User: The target is a Nudix hydrolase domain-containing protein from Bacteria candidate phyla.

Target sequence: MEQIKDIKDFYQVSLKVFLKNSRGEILILKAARGGSYEGFYDLPGGRVDFNEFETPLDKIIRRELKEEIGEVKFDLSLKPVALGRNENPNKQSPLGGLVRIFNIFFEATYKSGEIKISEEHLDFKWEKLKKENLNKLFKFAILEGAKMYLN

Starting minibinder: SLEPIPPDAELLQVWLKGIRIERLEGKRDPEGKSLYKSTLYFRVRYRLPNGEIRIADTAVIFDEPVLPDFPR

Predicted complex (target, then binder):
């Protein structure tokens, strides 16, 4: 249909963080079973809420990380380091197909605090990322973001 | 009125104001995927080395094959 070509798309925005420790390792979170990321890893962070349009990015990122990994102290760089797109497997777009997610990646330096993952993830580990191991660790938007981060 | 942020400035707050995604016609990465130009529009509150605080609108451009073609 010609009218479908002129309709603007809808994206949910997601903010993801490469949280790096003093050994140069990145915190990665084992994805829950049954989802599209099963068997692979995620990064801390998540989608911007409807009511956060006017909220500074650092506040949004700190909210998301507190929810996902607990009371952790870190220094956040406010310069985006990578991008990645994927689909939301749980949300149908009113335009047909799945809602799209636009991921913006940031870097942070871990300072202190115990990692306490939420029920959304199975486990966590600190991993040194290398170009040759990214495909084993990540898929979809996280893989694309990690490739850009290491490039 | 977009401005570059001085590289030696300390970023204090950043707001995401908009995103523009443009497919670059006729361009492909080595895996055959379409290339995109993504422009992120920010409002930035920052501190200069002399202590002065400024606020400005700026853009960050990603010209690399960051985003794959959308699945059908």
């Amino acid at each position: 249909m010609e009218q479908i070509k002129d309709i603007k798309d809808f994206y949910q925005v997601s903010l993801k963080v490469f949280l790096k420790n003093s050994r140069g390792e990145i915190l990665i979170l084992k994805a829950a079973r049954g989802g599209s990321y099963e068997g692979f890893y995620d990064l801390p962070g998540g989608r911007v809420d409807f009511n956060e349009f006017e909220t500074p990015l650092d506040k949004i990122i700190r909210r998301e990380l507190k929810e996902e990994i607990g009371e952790v102290k870190f220094d956040l760089s406010l310069k985006p380091v990578a991008l990645g797109r994927n689909e939301n497997p749980n949300k149908q777009s009113p335009l047909g197909g799945l809602v799209r997610i636009f991921n913006i990646f940031f870097e942070a330096t871990y300072k202190s605090g115990e990692i306490k993952i939420s029920e959304e993830h199975l486990d966590f580990k600190w991993e040194k990322l290398k170009k040759e191991n990214l495909n084993k660790l990540f898929k979809f938007a996280i893989l694309e973001g990690a490739k850009m981060y290491l490039n | 009125s977009l401005e570059p942020i001085p590289p030696d400035a300390e970023l204090l707050q950043v707001w995401l104001k908009g995103i523009r995604i443009e497919r670059l016609e006729g361009k492909r990465d080595p895996e055959g995927k379409s290339l995109y130009k993504s422009t992120l529009y920010f409002r930035v509150r920052y501190r200069l080395p002399n202590g002065e605080i400024r606020i400005a609108d700026t853009a960050v451009i990603f010209d690399e094959p960051v985003l794959p073609d959308f699945p059908r």

Expert: All structures and outcomes here come from a prediction model, and real binding may differ.

User: What does mutating the binder with F42E/P65I do?

Expert: The binder's F42 rests on the target's L57 and P80, while P65 has no steady partner. The pair is predicted to be helpful and becomes the parent, the design that later mutations build on. E42 only grazes P80, but I65 reaches target L83 and M148, and binder K33 gains a salt bridge to target E144. The added hydrophobic contact may outweigh the lost ring.

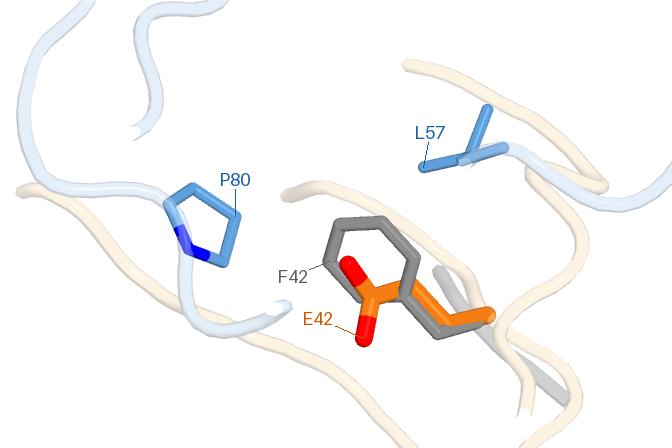
F42E beside target L57 and P80, with the old side chain gray, the new one orange and target residues blue. In every panel, a dashed line is a polar contact in that particular model; the discussion ignores those that don't recur across predictions.

User: What about W15Y/Y36Q/F62W?

Expert: W15 hydrogen-bonds to the target's E54 backbone, Y36 bonds to R85, and F62 covers P80 through L83. This set is predicted to be very harmful, so the parent stays. W62 keeps its contacts, but Y15 and Q36 lose their hydrogen bonds, which may be the cost.

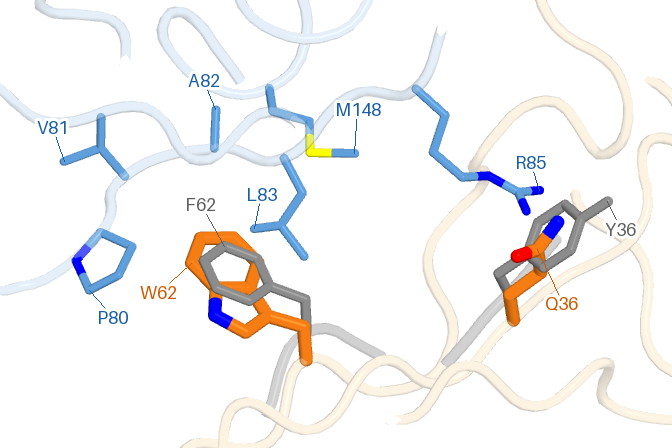
F62W and Y36Q with target P80 to L83 and R85.

User: And Q13F/L16A/E31Q?

Expert: Q13 brushes target P56, D58 and L78, L16 leans on L57, and E31 has no regular contact. The predicted effect is very harmful. F13 settles on P56, but A16 hardly reaches L57, suggesting that alanine is too small there.

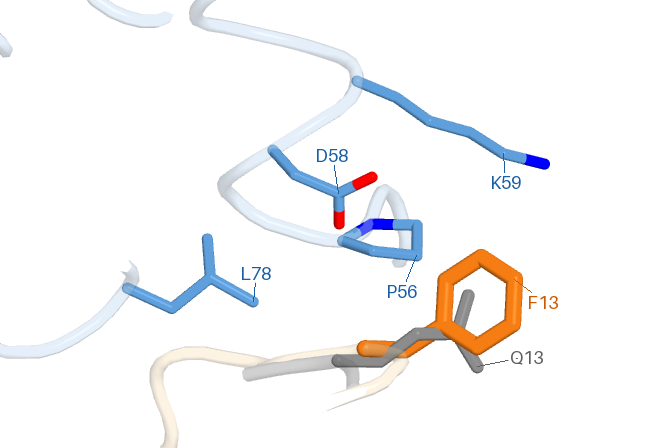
Q13F near target P56, D58 and L78.

User: How does L16D/L67V fare?

Expert: L16 touches target L57, and L67 lies along L83, G84 and R85. The mutations are predicted to be very harmful, leaving no reliable binding pose. Placing a charge against hydrophobic L57 is a plausible cause, though the shorter valine may contribute.

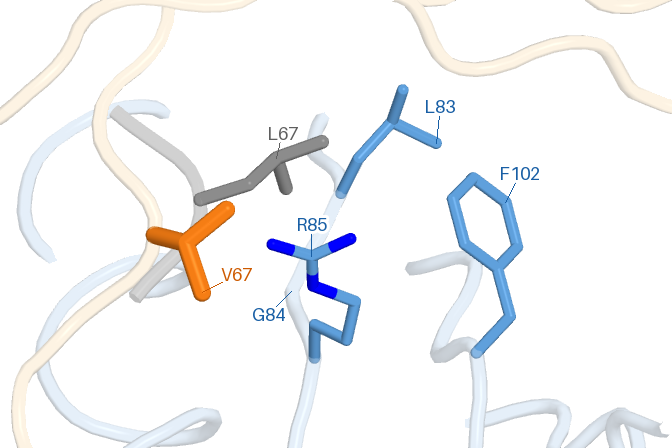
L67V, overlaid on the parent's pose, by target L83, G84 and R85.

User: What happens with L12T/S38K/L67I?

Expert: L12 skims target L78, S38 skims L83 and F102, and L67 follows L83 through R85. This round is predicted to be very harmful. The pose shifts and I67 ends up on target N151. K38 pairs with E144 but sits near the positive R85, and binder K33 loses its own bridge to E144. The new lysine may displace an arrangement that fitted better.

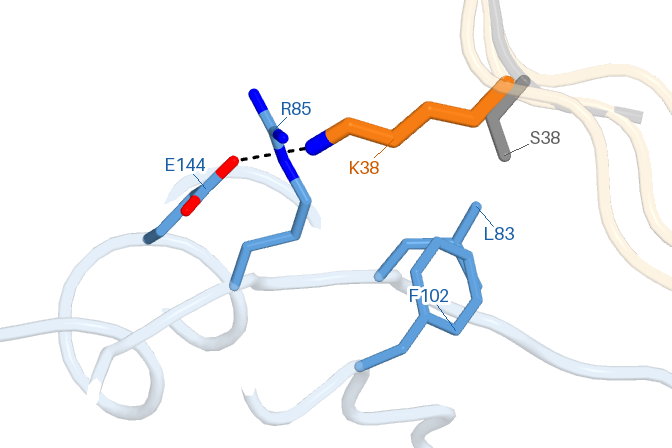
S38K among target L83, R85, F102 and E144.

User: What does F62L/P68V do?

Expert: F62 spans target P80 through L83, while P68 touches E144 and bonds to R85 through its backbone. Together the mutations are predicted to be highly harmful. L62 retains only L83, and V68 bonds to E144 instead of R85. Leucine probably cannot cover the strand as a flat ring does.

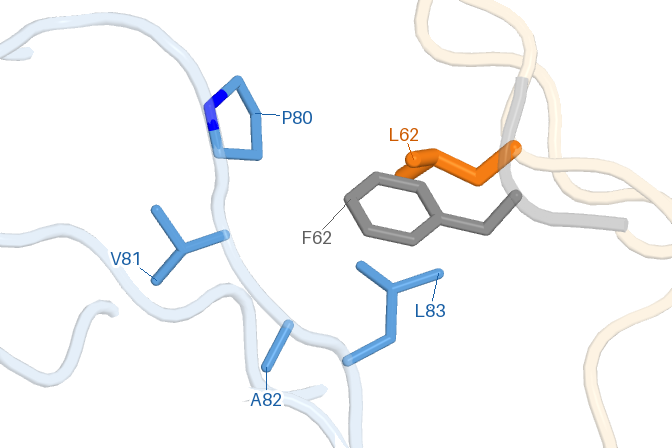
F62L against target P80 to L83.

User: How about I21Y/I65W?

Expert: I21 contacts target Y11 and F102, and I65 contacts L83 and M148. The prediction is very harmful. Y21 gives up Y11 and bonds to R85, binder Y36 loses its bond to that arginine, and W65 leaves L83. Both rings may be too bulky for these sites.

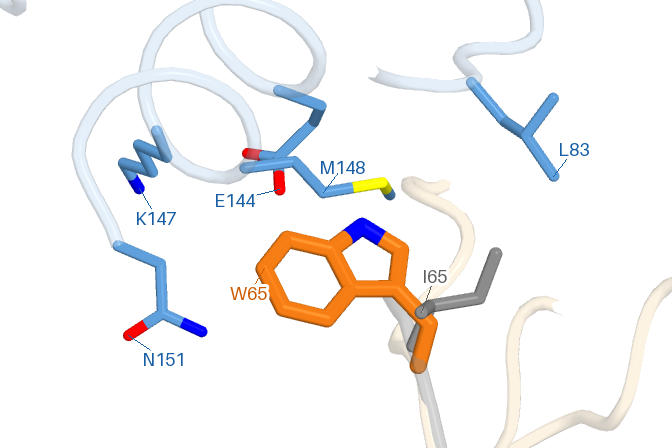
I65W near target L83 and M148.

User: And L40K/L67K?

Expert: L40 nestles among target P80, L83, F102 and I104, and L67 runs beside L83 through R85. These are predicted to be severely harmful, and no dependable pose emerges. Presumably one lysine buries a charge in a hydrophobic patch while the other faces repulsion from R85.

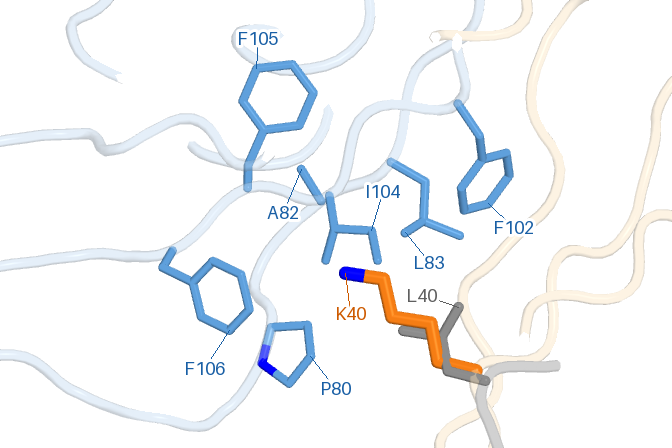
L40K, overlaid on the parent's pose, among target P80, L83, F102 and I104.

User: What comes of L16E/F62M/F70G?

Expert: L16 meets target L57, F62 covers P80 through L83, and F70 lies over R85, N86, E87 and R100. The combination is predicted to be very harmful, with the binder's placement left uncertain. Losing both rings and charging a hydrophobic position could each matter.

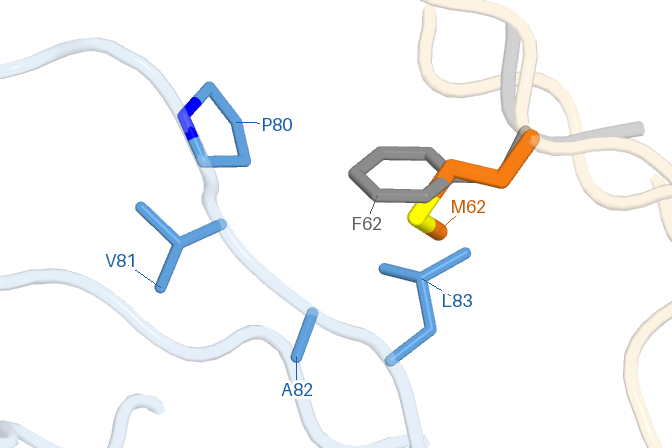
F62M, overlaid on the parent's pose, beside target P80 to L83.

User: What about V14Q/P68D/F70W?

Expert: V14 pairs backbones with target L57 and touches L78, P68 bonds to R85, and F70 spans R85 through E87 plus R100. This set is predicted to be harmless, though no better, so the parent remains. Q14 keeps the pairing and adds a bond to L78's backbone, D68 forms a salt bridge with R85, and W70 holds only E87. Gains and losses may cancel.

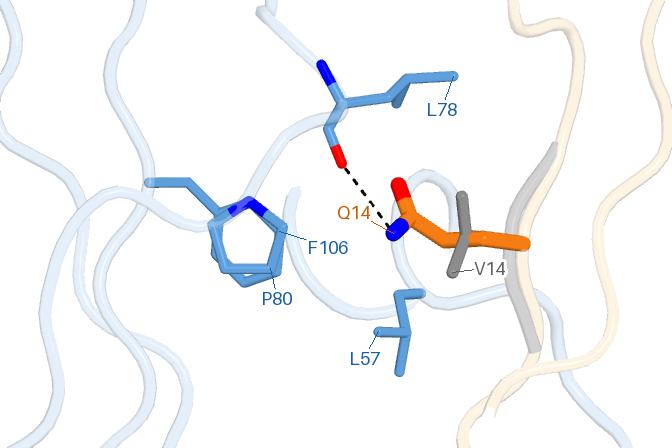
V14Q beside target L57 and L78.

User: How does K33R/E42M/P68E turn out?

Expert: K33 forms a salt bridge with target E144 near K147, E42 grazes P80, and P68 bonds to R85 and touches E144. These mutations are predicted to be helpful and give the new parent. R33 keeps the bridge, M42 sits against P80, and E68 keeps the backbone bond while lying along R85. A nonpolar chain by proline and an acid by arginine both make chemical sense, but their shares cannot be separated.

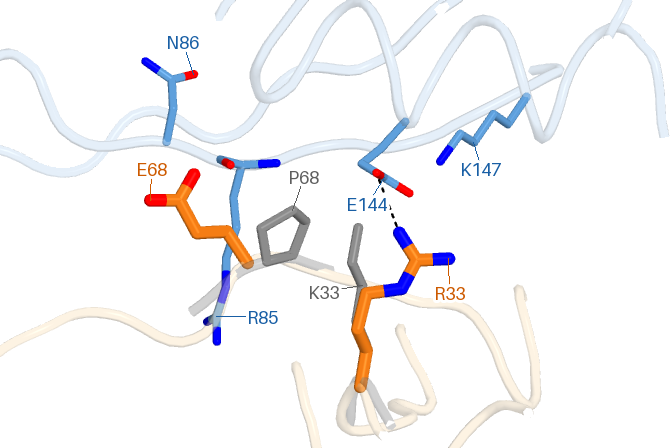
P68E and K33R with target R85, E144 and K147.

User: What does Y36L/F62M do?

Expert: Y36 lies against target R85 and hydrogen-bonds to it, and F62 covers P80 through L83. The pair is predicted to be very harmful. L36 still touches R85 without the bond, while M62 keeps only A82 and L83. Flexible or branched chains seem poor substitutes for one or both rings.

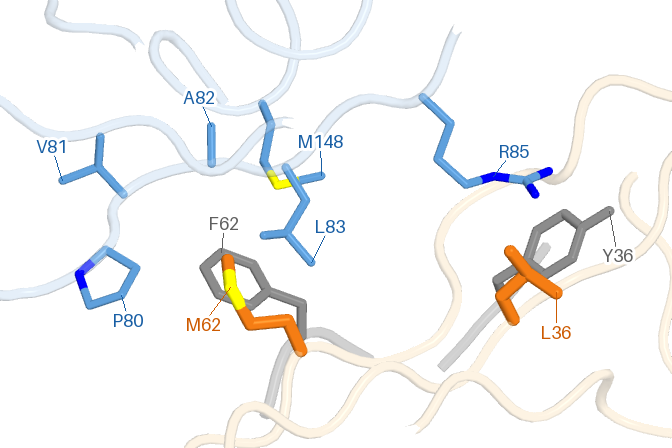
F62M and Y36L with target P80 to L83 and R85.

User: And V14A/V66P?

Expert: V14 touches target L57 and L78 and makes backbone bonds to L57 and D58, while V66 merely brushes E144 and M148. The change is predicted to be harmless, and the parent is kept. A14 preserves the L57 pairing and P66 stays peripheral, suggesting that the backbone matters most at position 14.

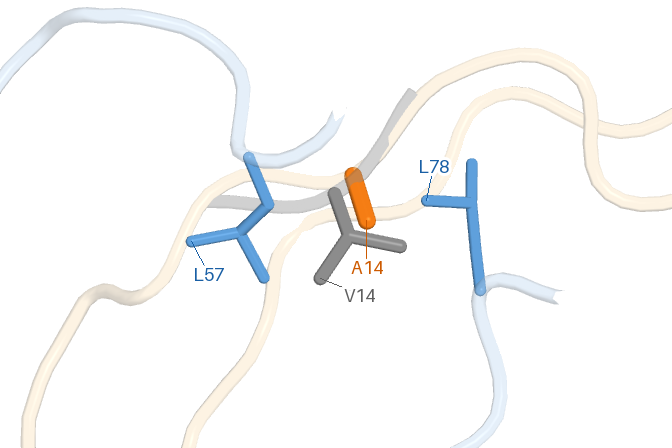
V14A next to target L57 and L78.

User: What happens with Q13W/I65W/P71K?

Expert: Q13 rests on target P56, I65 on L83 and M148, and P71 scarcely reaches E87. This round is predicted to be strongly harmful. W13 adds K59 and K71 changes little, but W65 again leaves L83, and binder E68 loses its bond to R85. Tryptophan at 65 may push the neighboring loop out of place.

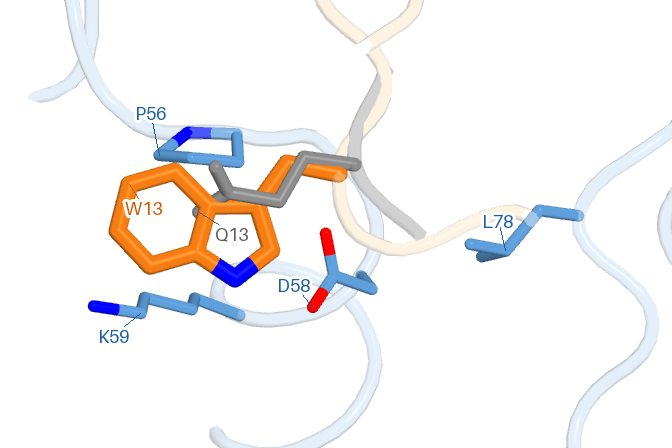
Q13W near target P56 and K59.

User: How about L12M/F62I/D69Y?

Expert: L12 skims target D58 and L78, F62 spans P80 through L83, and D69 grazes R85. The predicted result is very harmful. M12 stays marginal, and Y69 bonds to target Y11 and R85, yet binder Y36 and E68 lose their bonds to R85 and I62 holds only L83. The new contacts apparently fail to repay those they replace.

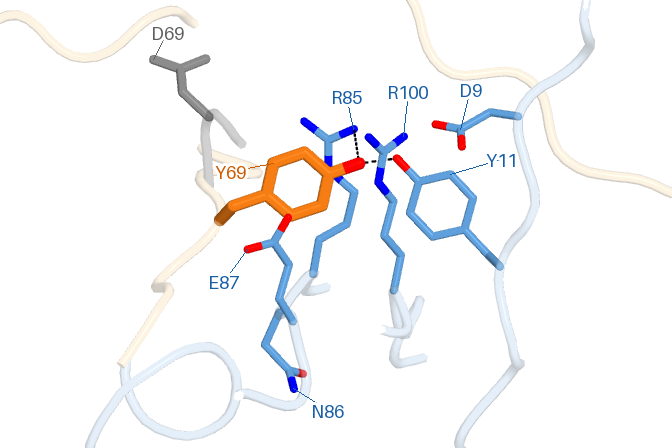
D69Y by target Y11, R85, E87 and R100, with the parent overlaid on the new pose.

User: What does I19L/Y36F do?

Expert: I19 touches target F102, and Y36 both contacts and bonds to R85. Both together are predicted to be harmless, without replacing the parent. L19 keeps F102, and F36 stays on R85. The hydroxyl thus looks dispensable, so the earlier losses with glutamine and leucine may reflect the missing ring or the accompanying mutations.

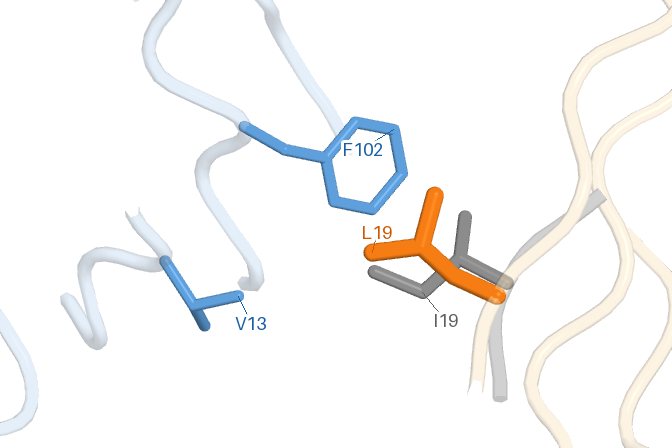
I19L near target V13 and F102.

User: And L11F/R33K/F62W?

Expert: L11 lies on target L78 and K79, R33 pairs with E144, and F62 covers P80 through L83. The set is predicted to be harmless, leaving the parent in place. F11 keeps its partners, K33 loses the salt bridge, and W62 retains P80 and L83. Tryptophan can fit here, which hints that W15Y or Y36Q drove the loss in round 2.

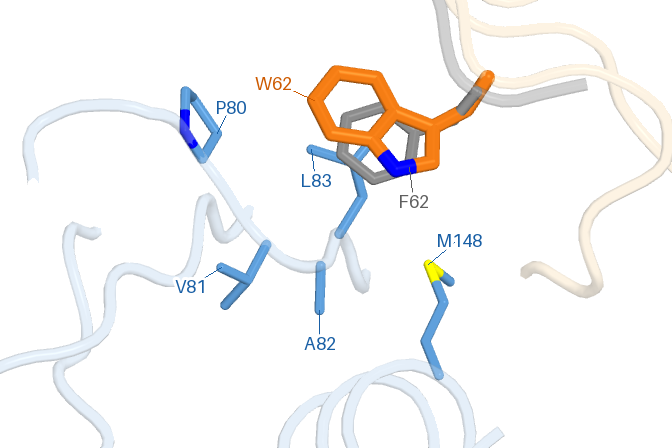
F62W against target P80 to L83.

User: How does S38M/F62Y/F70L fare?

Expert: S38 barely meets target L83 and F102, F62 covers P80 through L83, and F70 reaches Y11, R85 through E87 and R100. The trio is predicted to be very harmful. M38 gains contact with L83 and F102, but Y62 bonds to P80's backbone and otherwise holds only L83, and L70 loses steady contact. Reduced coverage at 62 and 70 is a likely reason.

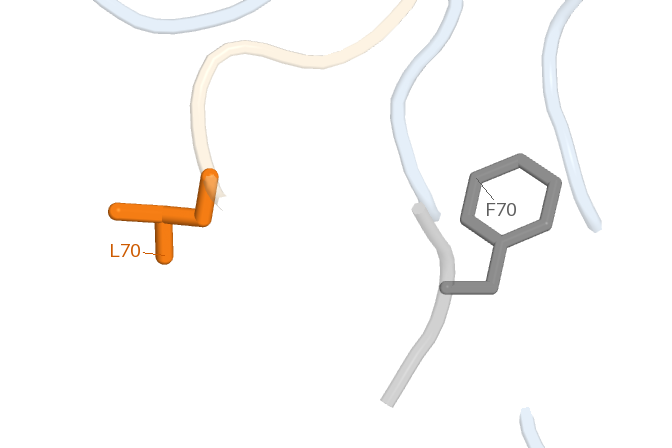
F70L, with the parent overlaid on the new pose and no target residue close enough to draw.

User: What about L11I/V14A/E68S?

Expert: L11 touches target L78 and K79, V14 pairs with L57, and E68 bonds to R85. These are predicted to be harmless, so the parent stands. I11 keeps L78, A14 keeps the pairing, and S68 bonds to the backbone of target F140 and A141, perhaps making up for leaving R85.

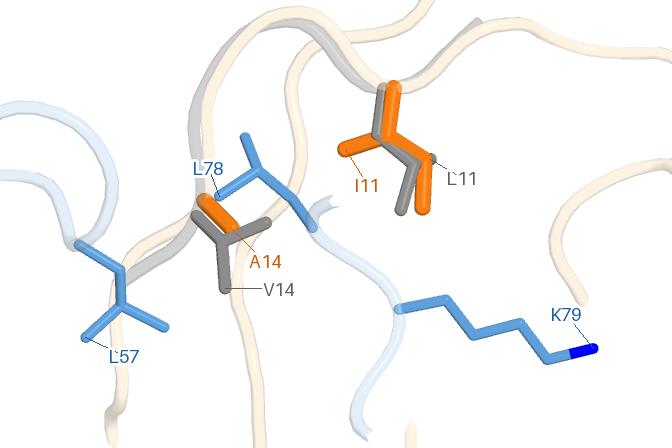
V14A and L11I with target L57, L78 and K79.

User: Which design is best overall?

Expert: The round 11 design, carrying K33R/F42M/P65I/P68E relative to the start, is predicted to be far better than the starting binder, with a confidently modelled interface.

Final sequence: SLEPIPPDAELLQVWLKGIRIERLEGKRDPEGRSLYKSTLYMRVRYRLPNGEIRIADTAVIFDEIVLEDFPR

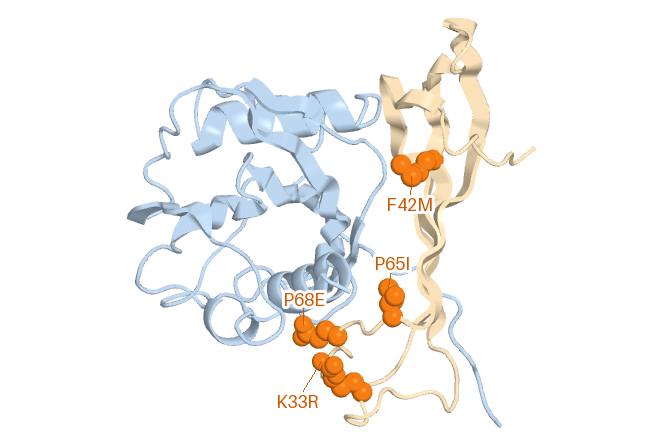
The whole final complex, with the target pale blue, the binder pale orange and the side chains that differ from the start as orange spheres.

User: What does this target want from a binder?

Expert: The predictions favor hydrophobic cover over the target's P80 through L83, L57, F102 and I104. On the binder, that means leucine at 16 and 40, aliphatic chains at 19 and 21, methionine at 42, isoleucine at 65 and phenylalanine at 62, where tryptophan can be tolerated. Binder position 14 pairs with the target's L57 backbone and accepts several side chains, while W15 bonds to the backbone of E54.

Around target R85, they favor aromatic rings at binder positions 36 and 70 and leucine at 67. E68 beside R85 and R33 facing target E144 suit the local charges, though both can be replaced.

Since mutations always come in groups, the cautions are inferences: avoid charges at 16, 40 and 67, a shortened chain at 16, larger residues at 38, large rings at 21 and 65, and nonaromatic residues or tyrosine at 62.